How do you grip a surface where greasy side chains sit right beside charged ones? The target here, a bacterial killer suppression protein, offers a mostly helical site that mixes methionine, isoleucine and phenylalanine with arginine, lysine and glutamate. A nanobody has to cover the nonpolar parts while leaving each charge either a partner or access to water.

Target sequence: MDINFATQKLTKIFNSEKLLRKEYGSENVRIIIRRMMVLRAAPTLEDVSHRPPERRHELKRARKGKFTVDLKQPYRLIFKPNHKPLPKKDDGGIDIKRVTAITILGVEDYH

Starting nanobody: QVQLVESGGGLVQPGRSLRLSCAASGYTFDDGLTAWYRQAPGKQRELVASIFSEDITKYADSVKGRFTISRDNGKNTVYLQMNSLKPEDTAVYYCNVGWNEYWGQGTQVTVSS

The two are predicted to dock like this:
């Protein structure tokens, strides 16, 4: 999929192993890079596994329309589809078979 | 400013080898992502190989065991060694750095008898 970033700061961090390590720690940096490679290589969001290790899923309630893949527990990589208009199914849900571009929003902690 | 220059393409017979090079200015390969993509006529651009840092690599299934991505820190250059070339490897090959940031102009590889 095509990947961009929500901020210039994220773009800089995610394009440097040294900055990724400084921001997220050595264990997470390798997992972040592996997840990013899976996202980049996948033709669509559907091609990103909902099973371990990625566990791709859509967030709920106020964060509906955003997606995560797992990092080292308790952290997640959070992103959203980058389409105008958003590809939608007849029920109004996002059609992940037609999502070919995403925006990385950052790394977060699940608690 | 990032600039990418691909070289090493050409016309070769099936079973032969080529080595593609991507030289960068304004970007250091040893700290970031570099990828090789290819596009055949009438087809979508596809990932061939990627490398992040010194040891995280990914290959397309169609090239595993035949192609190797590597880098030379002294020359700030990334390579794609292509062995046992097949007619289906015929494409324009593009160097890409970052998670979609910068692209080279491409180099043509043609595999034909």
């Amino acid at each position: 999929m095509d990947i961009n970033f929500a901020t210039q700061k994220l773009t800089k961090i995610f394009n440097s192993e040294k900055l990724l390590r400084k921001e997220y720690g050595s264990e997470n940096v390798r997992i972040i890079i592996r997840r990013m490679m899976v996202l980049r290589a996948a033709p669509t969001l559907e091609d990103v596994s909902h099973r371990p290790p990625e566990r791709r899923h859509e967030l709920k309630r106020a964060r509906k329309g955003k997606f995560t893949v797992d990092l080292k527990q308790p952290y997640r990589l959070i992103f959203k589809p980058n389409h105008k208009p958003l590809p939608k199914k007849d029920d109004g849900g996002i059609d992940i078979k037609r999502v070919t571009a995403i925006t990385i929003l950052g790394v977060e902690d699940y608690h | 400013q990032v600039q990418l220059v691909e070289s090493g393409g050409g016309l070769v017979q099936p079973g032969r080898s080529l080595r593609l090079s991507c030289a960068a200015s304004g970007y250091t390969f040893d700290d970031g992502l570099t990828a090789w993509y290819r596009q055949a006529p009438g087809k979508q651009r596809e990932l061939v190989a990627s490398i992040f840092s010194e040891d995280i690599t990914k290959y397309a299934d169609s090239v595993k065991g035949r192609f190797t991505i590597s880098r030379d820190n002294g020359k700030n250059t990334v390579y794609l060694q292509m062995n046992s070339l097949k007619p289906e490897d015929t494409a324009v090959y593009y160097c890409n750095v970052g998670w979609n940031e910068y692209w080279g102009q491409g180099t043509q590889v043609t595999v034909s008898s």

All structures and binding outcomes here are computed, with no measurements behind them. Residues are numbered sequentially along each chain, not by an antibody scheme.

In the starting model, our first working design, Trp99 in the nanobody's CDR3 loop lies among target residues Ile3, Phe5, Phe14, Met36, Met37 and Arg40. CDR2 covers the target's Leu20, Arg30 and Ile33, and CDR1 meets its Ser16 to Lys18 stretch. Every edit is made to the nanobody.

The first design is Y27F/D31R/I56P/N100L. Tyr27 grazes target Asn15, Asp31 hydrogen bonds to target Ser16 and the backbone of Glu17 and Lys18, Ile56 rests on target Arg30, Ile33 and Met37, and Asn100 hydrogen bonds to target Arg40. There is reason to expect that these edits weaken binding. Arg31 only brushes target Glu17, while Phe27 and Pro56 make no lasting contact. Leu100 reaches target Arg40 through its backbone, but binder Tyr37 lets go of it. With losses so scattered, no single edit can be blamed.

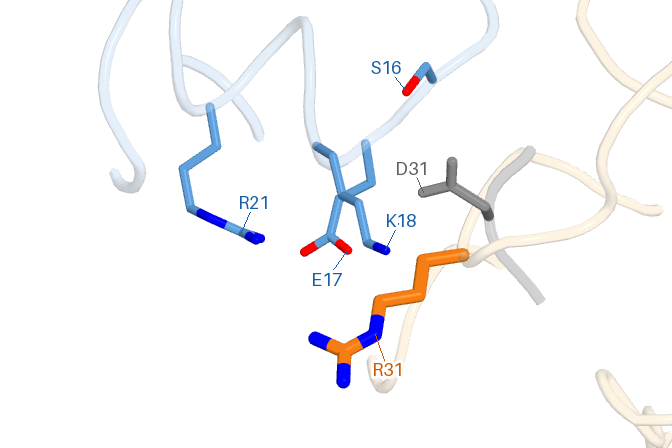
D31R beside target Ser16, Glu17, Lys18 and Arg21, with the old side chain gray, the new one orange and the target's residues blue. Each close-up shows one of several predicted models, with close polar atoms joined by dashes; the description keeps to bonds found in a majority of the models.

S53W/D55H replaces a serine that hydrogen bonds to target Glu17 and an aspartate that forms a salt bridge with target Arg30. The prediction marks this as probably a far worse binder. No reliable bound arrangement emerges, so we can only infer that bulky rings are poor substitutes for small polar partners of these charges.

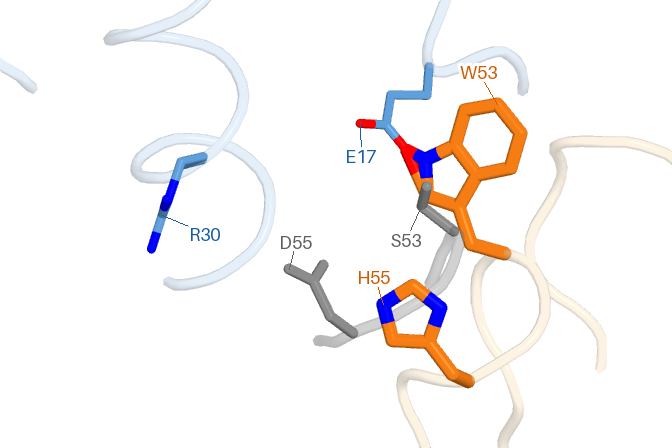
S53W/D55H with target Glu17 and Arg30.

S53Q/E101T changes the same serine, along with Glu101, which skims target Phe5, Thr11 and Asn15. The pair appears detrimental to predicted binding. Gln53 hydrogen bonds to target Glu17 and Arg30, and Thr101 to target Asn15, but binder Asp31, Tyr37 and Ile56 lose their packing against target Lys18, Arg40 and Ile33, respectively. The new bonds, which must compete with water, may not repay that loss.

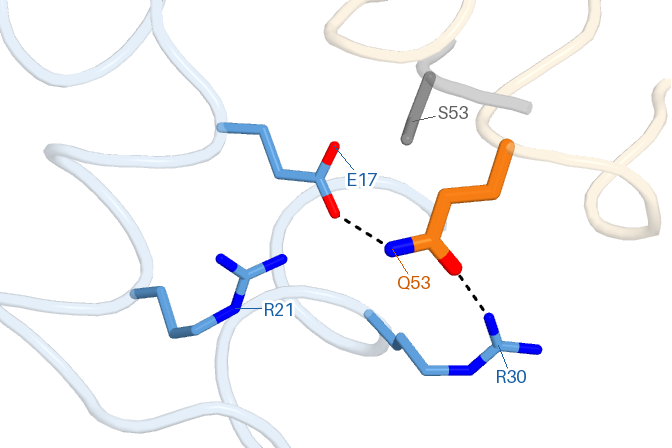
S53Q with target Glu17, Arg21 and Arg30.

In K58R/G98D, the outgoing lysine leans on target Ala41, and the glycine lightly touches target Asn15 and Arg40. Binding is expected to be weaker. Arg58 spreads over target Met37, Val38 and Ala41, and Asp98 meets target Asn15, while binder Ser53 stops packing against target Glu17. These contacts do not readily explain the decline.

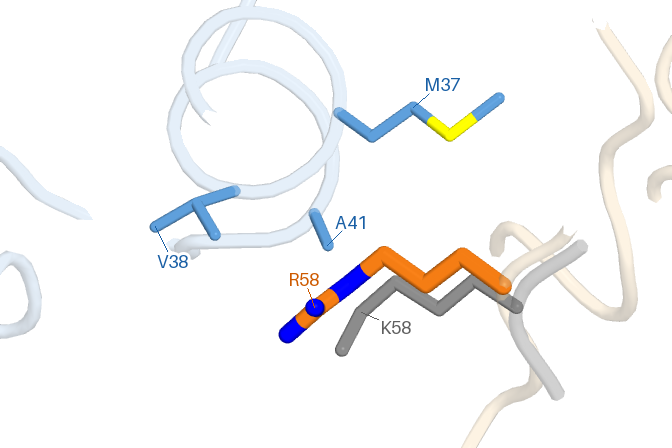
K58R with target Met37, Val38 and Ala41.

G32S/S50N/D55L/N100Y alters Gly32 and Ser50, in faint contact with target Asn15 and Met37, plus Asp55 and Asn100, the partners of target Arg30 and Arg40. By prediction, this is probably a much poorer binder. The complex cannot be modelled with confidence. Taking polar partners from both arginines is a plausible cause.

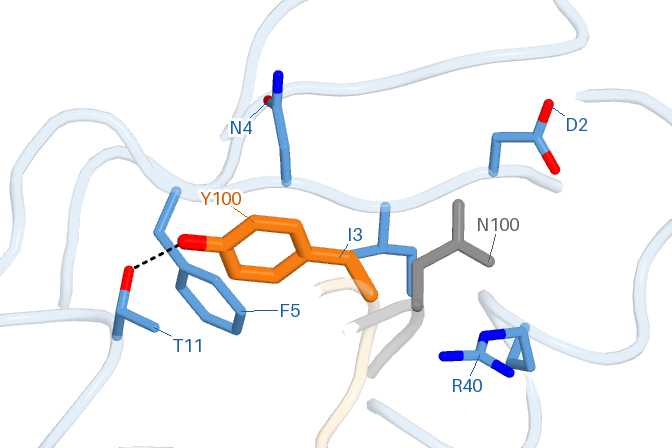
N100Y with target residues including Ile3, Phe5 and Arg40.

I51P/N96S swaps an isoleucine at the edge of target Met37 and an asparagine that hydrogen bonds to target Arg40. The edits appear to harm predicted binding, and again there is no trustworthy pose. Proline may distort the backbone leading into CDR2, or serine may be too short to reach the arginine.

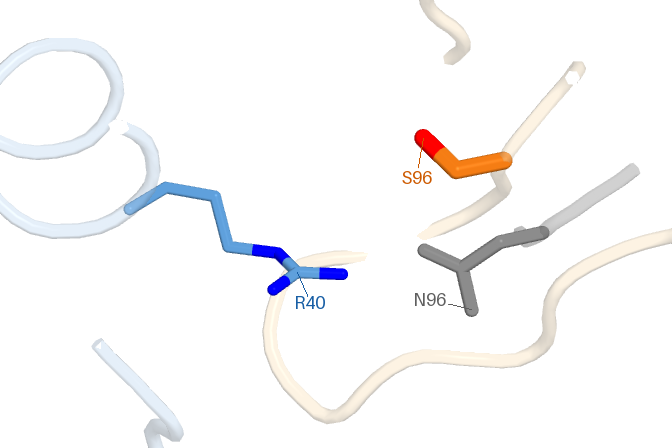
N96S with target Arg40.

S53G/K58Y removes the hydroxyl that bonds to target Glu17 and replaces the lysine lying on target Ala41. There is reason to expect stronger binding, and this becomes the working design. Gly53 hardly touches Glu17, and Tyr58 keeps the Ala41 contact. Binder Leu33 gains a backbone hydrogen bond to target Asn15, and binder Phe52 takes over from Trp99 in packing against target Phe14. Glycine may let CDR2 settle, and a ring may suit the nonpolar alanine better than a charged chain does, but the two effects cannot be separated.

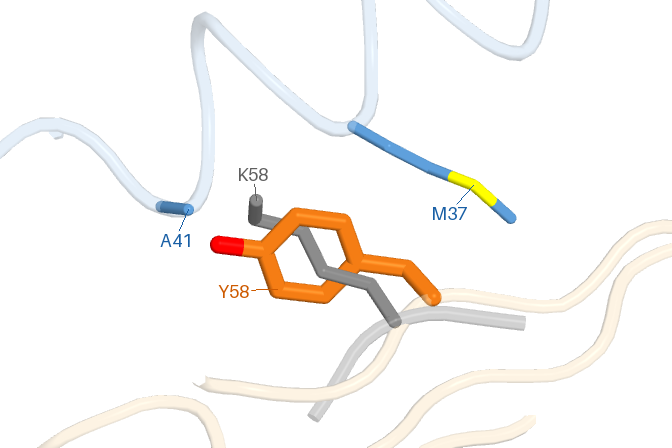
K58Y with target Met37 and Ala41.

G32R/Y58R puts arginines in place of the glycine near target Asn15 and Ser16 and the new tyrosine on target Ala41. The computed verdict is probably a worse binder. Arg32 merely grazes Asn15. Arg58 lies against target Met37 and Arg34, where the meeting of positive charges is likely unfavorable, and the recent gains at binder Leu33 and Phe52 disappear.

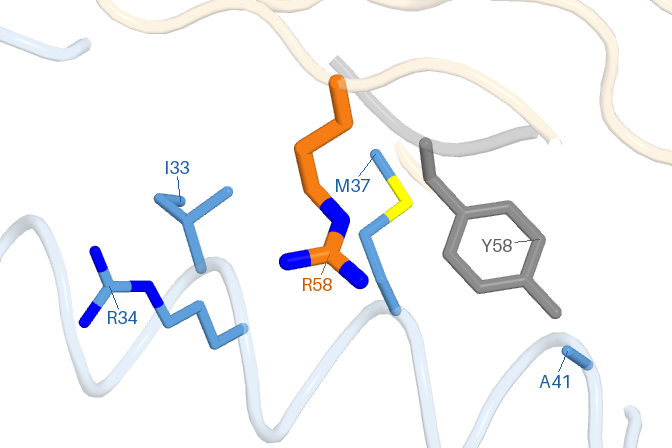
Y58R with target Ile33, Arg34, Met37 and Ala41.

Y27N/D31E/F52V/N100V changes Phe52, which spans target Phe14 through Glu17 as well as Leu20 and Ile33. It also replaces Tyr27 near target Asn15, Asp31 on the target's Ser16 stretch, and Asn100 on target Arg40. The combination appears severely detrimental to modelled binding. No dependable pose remains, although valine seems unlikely to fill the space the ring occupied.

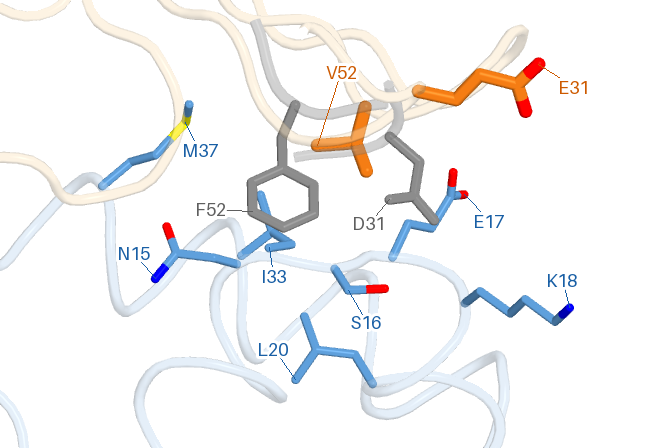
F52V and D31E with target residues including Ser16, Glu17, Leu20 and Ile33.

In F29L/D30S/G98K/E101G, Phe29 has no stable target contact, Asp30 forms a salt bridge with target Lys18, and Gly98 and Glu101 both brush target Asn15. The edits are expected to strengthen binding, and all are carried into the working design. Lys98 now packs against Asn15, while Leu29, Ser30 and Gly101 make no lasting contact. Binder Glu54 gains a backbone hydrogen bond to target Glu17 and Trp99 regains its packing on target Phe14, though Leu33 loses its bond. The salt bridge is evidently expendable here, perhaps because the loops fit better overall.

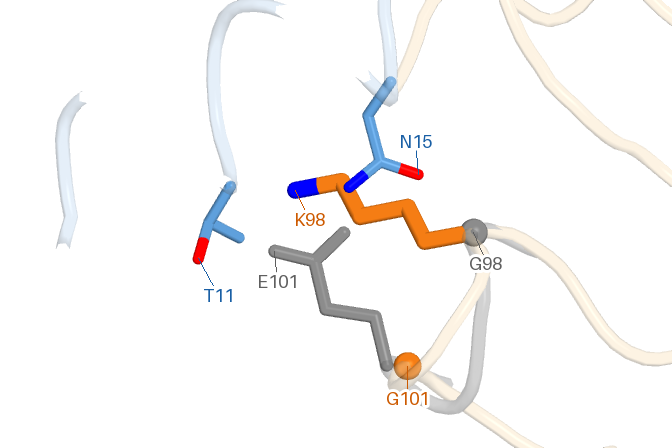
G98K and E101G with target Thr11 and Asn15.

E54S/Y58K/K98G/N100P changes Glu54 at target Glu17, Tyr58 on target Met37 and Ala41, Lys98 on target Asn15, and Asn100, which now just skims target Ile3 and Asn4. The prediction points to a probably worse binder. The backbones of Gly98 and Pro100 hydrogen bond to target Arg40, but binder Tyr37 loses its own bond there. Ser54 gives up the bond to Glu17 and Lys58 finds no steady contact, so the losses plausibly outweigh the gains.

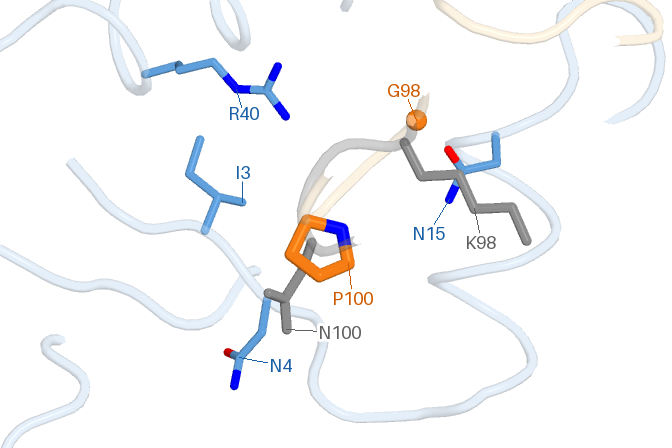
N100P and K98G with target Ile3, Asn4, Asn15 and Arg40.

G32V/G53N/T57I/K98Y replaces the glycines near target Asn15 and Glu17, a threonine with a backbone hydrogen bond to target Arg34, and the lysine on Asn15. This appears highly damaging to predicted binding. Asn53 bonds to Glu17 and Tyr98 still meets Asn15, but Ile57 loses Arg34, and binder Asp31 loosens its hold on target Ser16 and Glu17. Side chains at the former glycines may nudge the loops out of position.

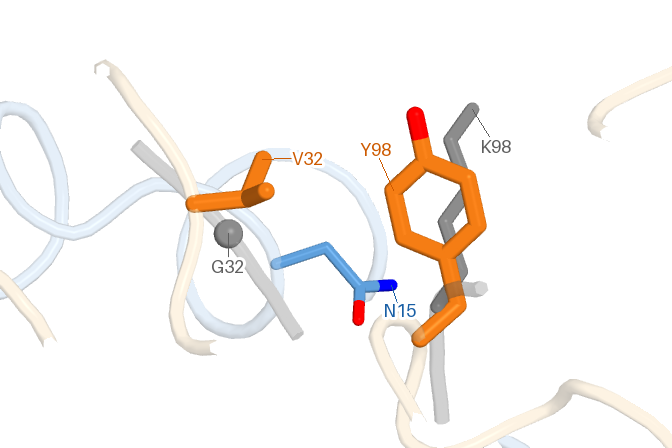
K98Y and G32V with target Asn15.

G32F/D55F introduces rings at the glycine beside target Asn15 and the aspartate paired with target Arg30. The models give reason to expect weaker binding. Phe32 rests on Asn15, and Phe55 on target Glu17 and Arg30, but the salt bridge is gone, as is binder Asp31's hydrogen bond to target Ser16. Nonpolar contact with polar residues seems a poor exchange.

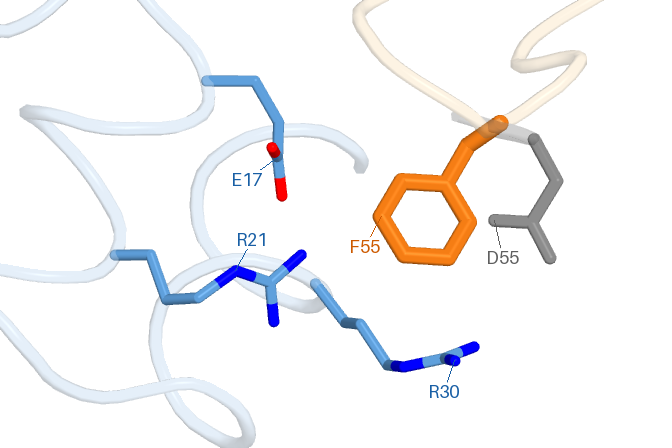
D55F with target Glu17, Arg21 and Arg30.

G32L/G53A/I56L/K98R revisits both glycines and the lysine on target Asn15, and reshapes Ile56, which covers target Arg30, Ile33 and Met37. As computed, it is probably a far worse binder. Leu32 and Ala53 add little contact, Arg98 stays on Asn15, and Leu56 retains only Arg30. Binder Asp31 loses its bond to target Ser16 and even its backbone pairing with target Glu17, suggesting that the whole nanobody has shifted.

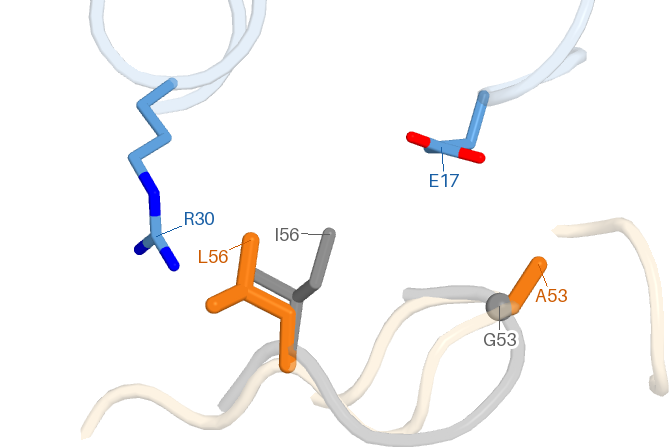
I56L and G53A with target Glu17 and Arg30, with the old binder laid onto the new pose.

F52L/D55N changes the ring stretching from target Phe14 to Ile33 and neutralizes the partner of target Arg30. The pair appears strongly detrimental to predicted binding. Leu52 reaches only target Glu17 and Ile33, and Asn55 scarcely meets Arg30. Both swaps look conservative, yet they remove what probably matters at each spot: breadth at one and charge at the other.

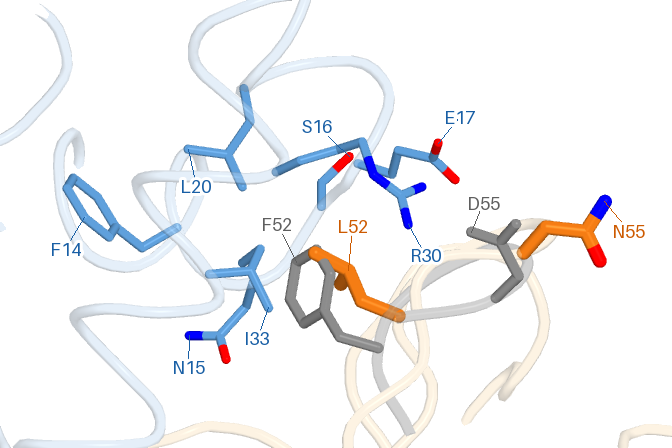
F52L/D55N with target residues including Phe14, Glu17, Leu20, Arg30 and Ile33.

Y27I/D31A/S50Q/I51V removes Asp31's carboxylate from the target's Ser16 stretch, and alters Tyr27, which grazes target Asn15, and Ser50 and Ile51, which graze target Met37. Binding is expected to be about the same, so the working design stands. Ala31 keeps the backbone pairing with target Glu17, while Gln50 lies against Met37 and hydrogen bonds to its backbone. That gain may offset the losses, or the aspartate's side chain may matter less than its contacts suggest.

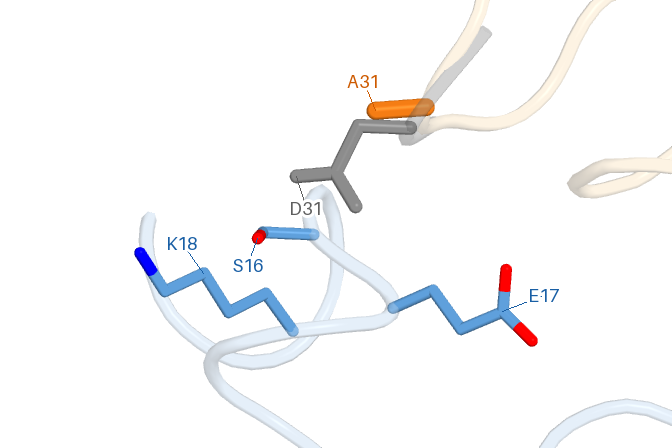
D31A with target Ser16, Glu17 and Lys18.

The best design overall therefore carries F29L/D30S/S53G/K58Y/G98K/E101G. It has a confidently modelled interface and is predicted to bind far better than the starting nanobody.

Final sequence: QVQLVESGGGLVQPGRSLRLSCAASGYTLSDGLTAWYRQAPGKQRELVASIFGEDITYYADSVKGRFTISRDNGKNTVYLQMNSLKPEDTAVYYCNVKWNGYWGQGTQVTVSS

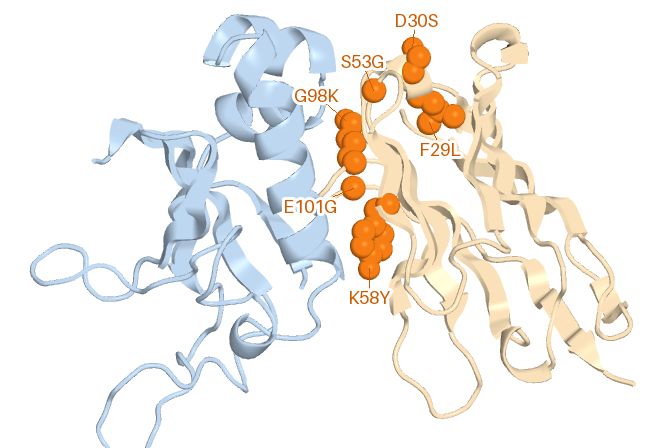
The final complex, with the target pale blue, the binder pale orange and side chains that differ from the start shown as orange spheres.

What does this target want? The predictions favor broad nonpolar side chains at the center: binder Phe52 across target Phe14, Leu20 and Ile33, Ile56 on target Ile33 and Met37, and Tyr58 on target Met37 and Ala41. Binder Trp99 fills the neighboring hydrophobic patch, though it is never edited and its importance is inferred from contacts alone. Around these, the predictions favor polar partners: a negative Asp55 for target Arg30, Tyr37 and Asn96 for target Arg40, Lys98 along target Asn15, and a backbone at position 31 placed to pair with target Glu17.

They also favor glycine at binder positions 32 and 53, and disfavor designs that shrink Phe52, neutralize Asp55, put a positive charge at 58, replace Asn100 with a more hydrophobic residue, or add proline to the binding loops. Since the edits always come in groups, these are patterns across designs, and none is an isolated effect. In these models, a new contact seldom pays if it disturbs the ones already in place.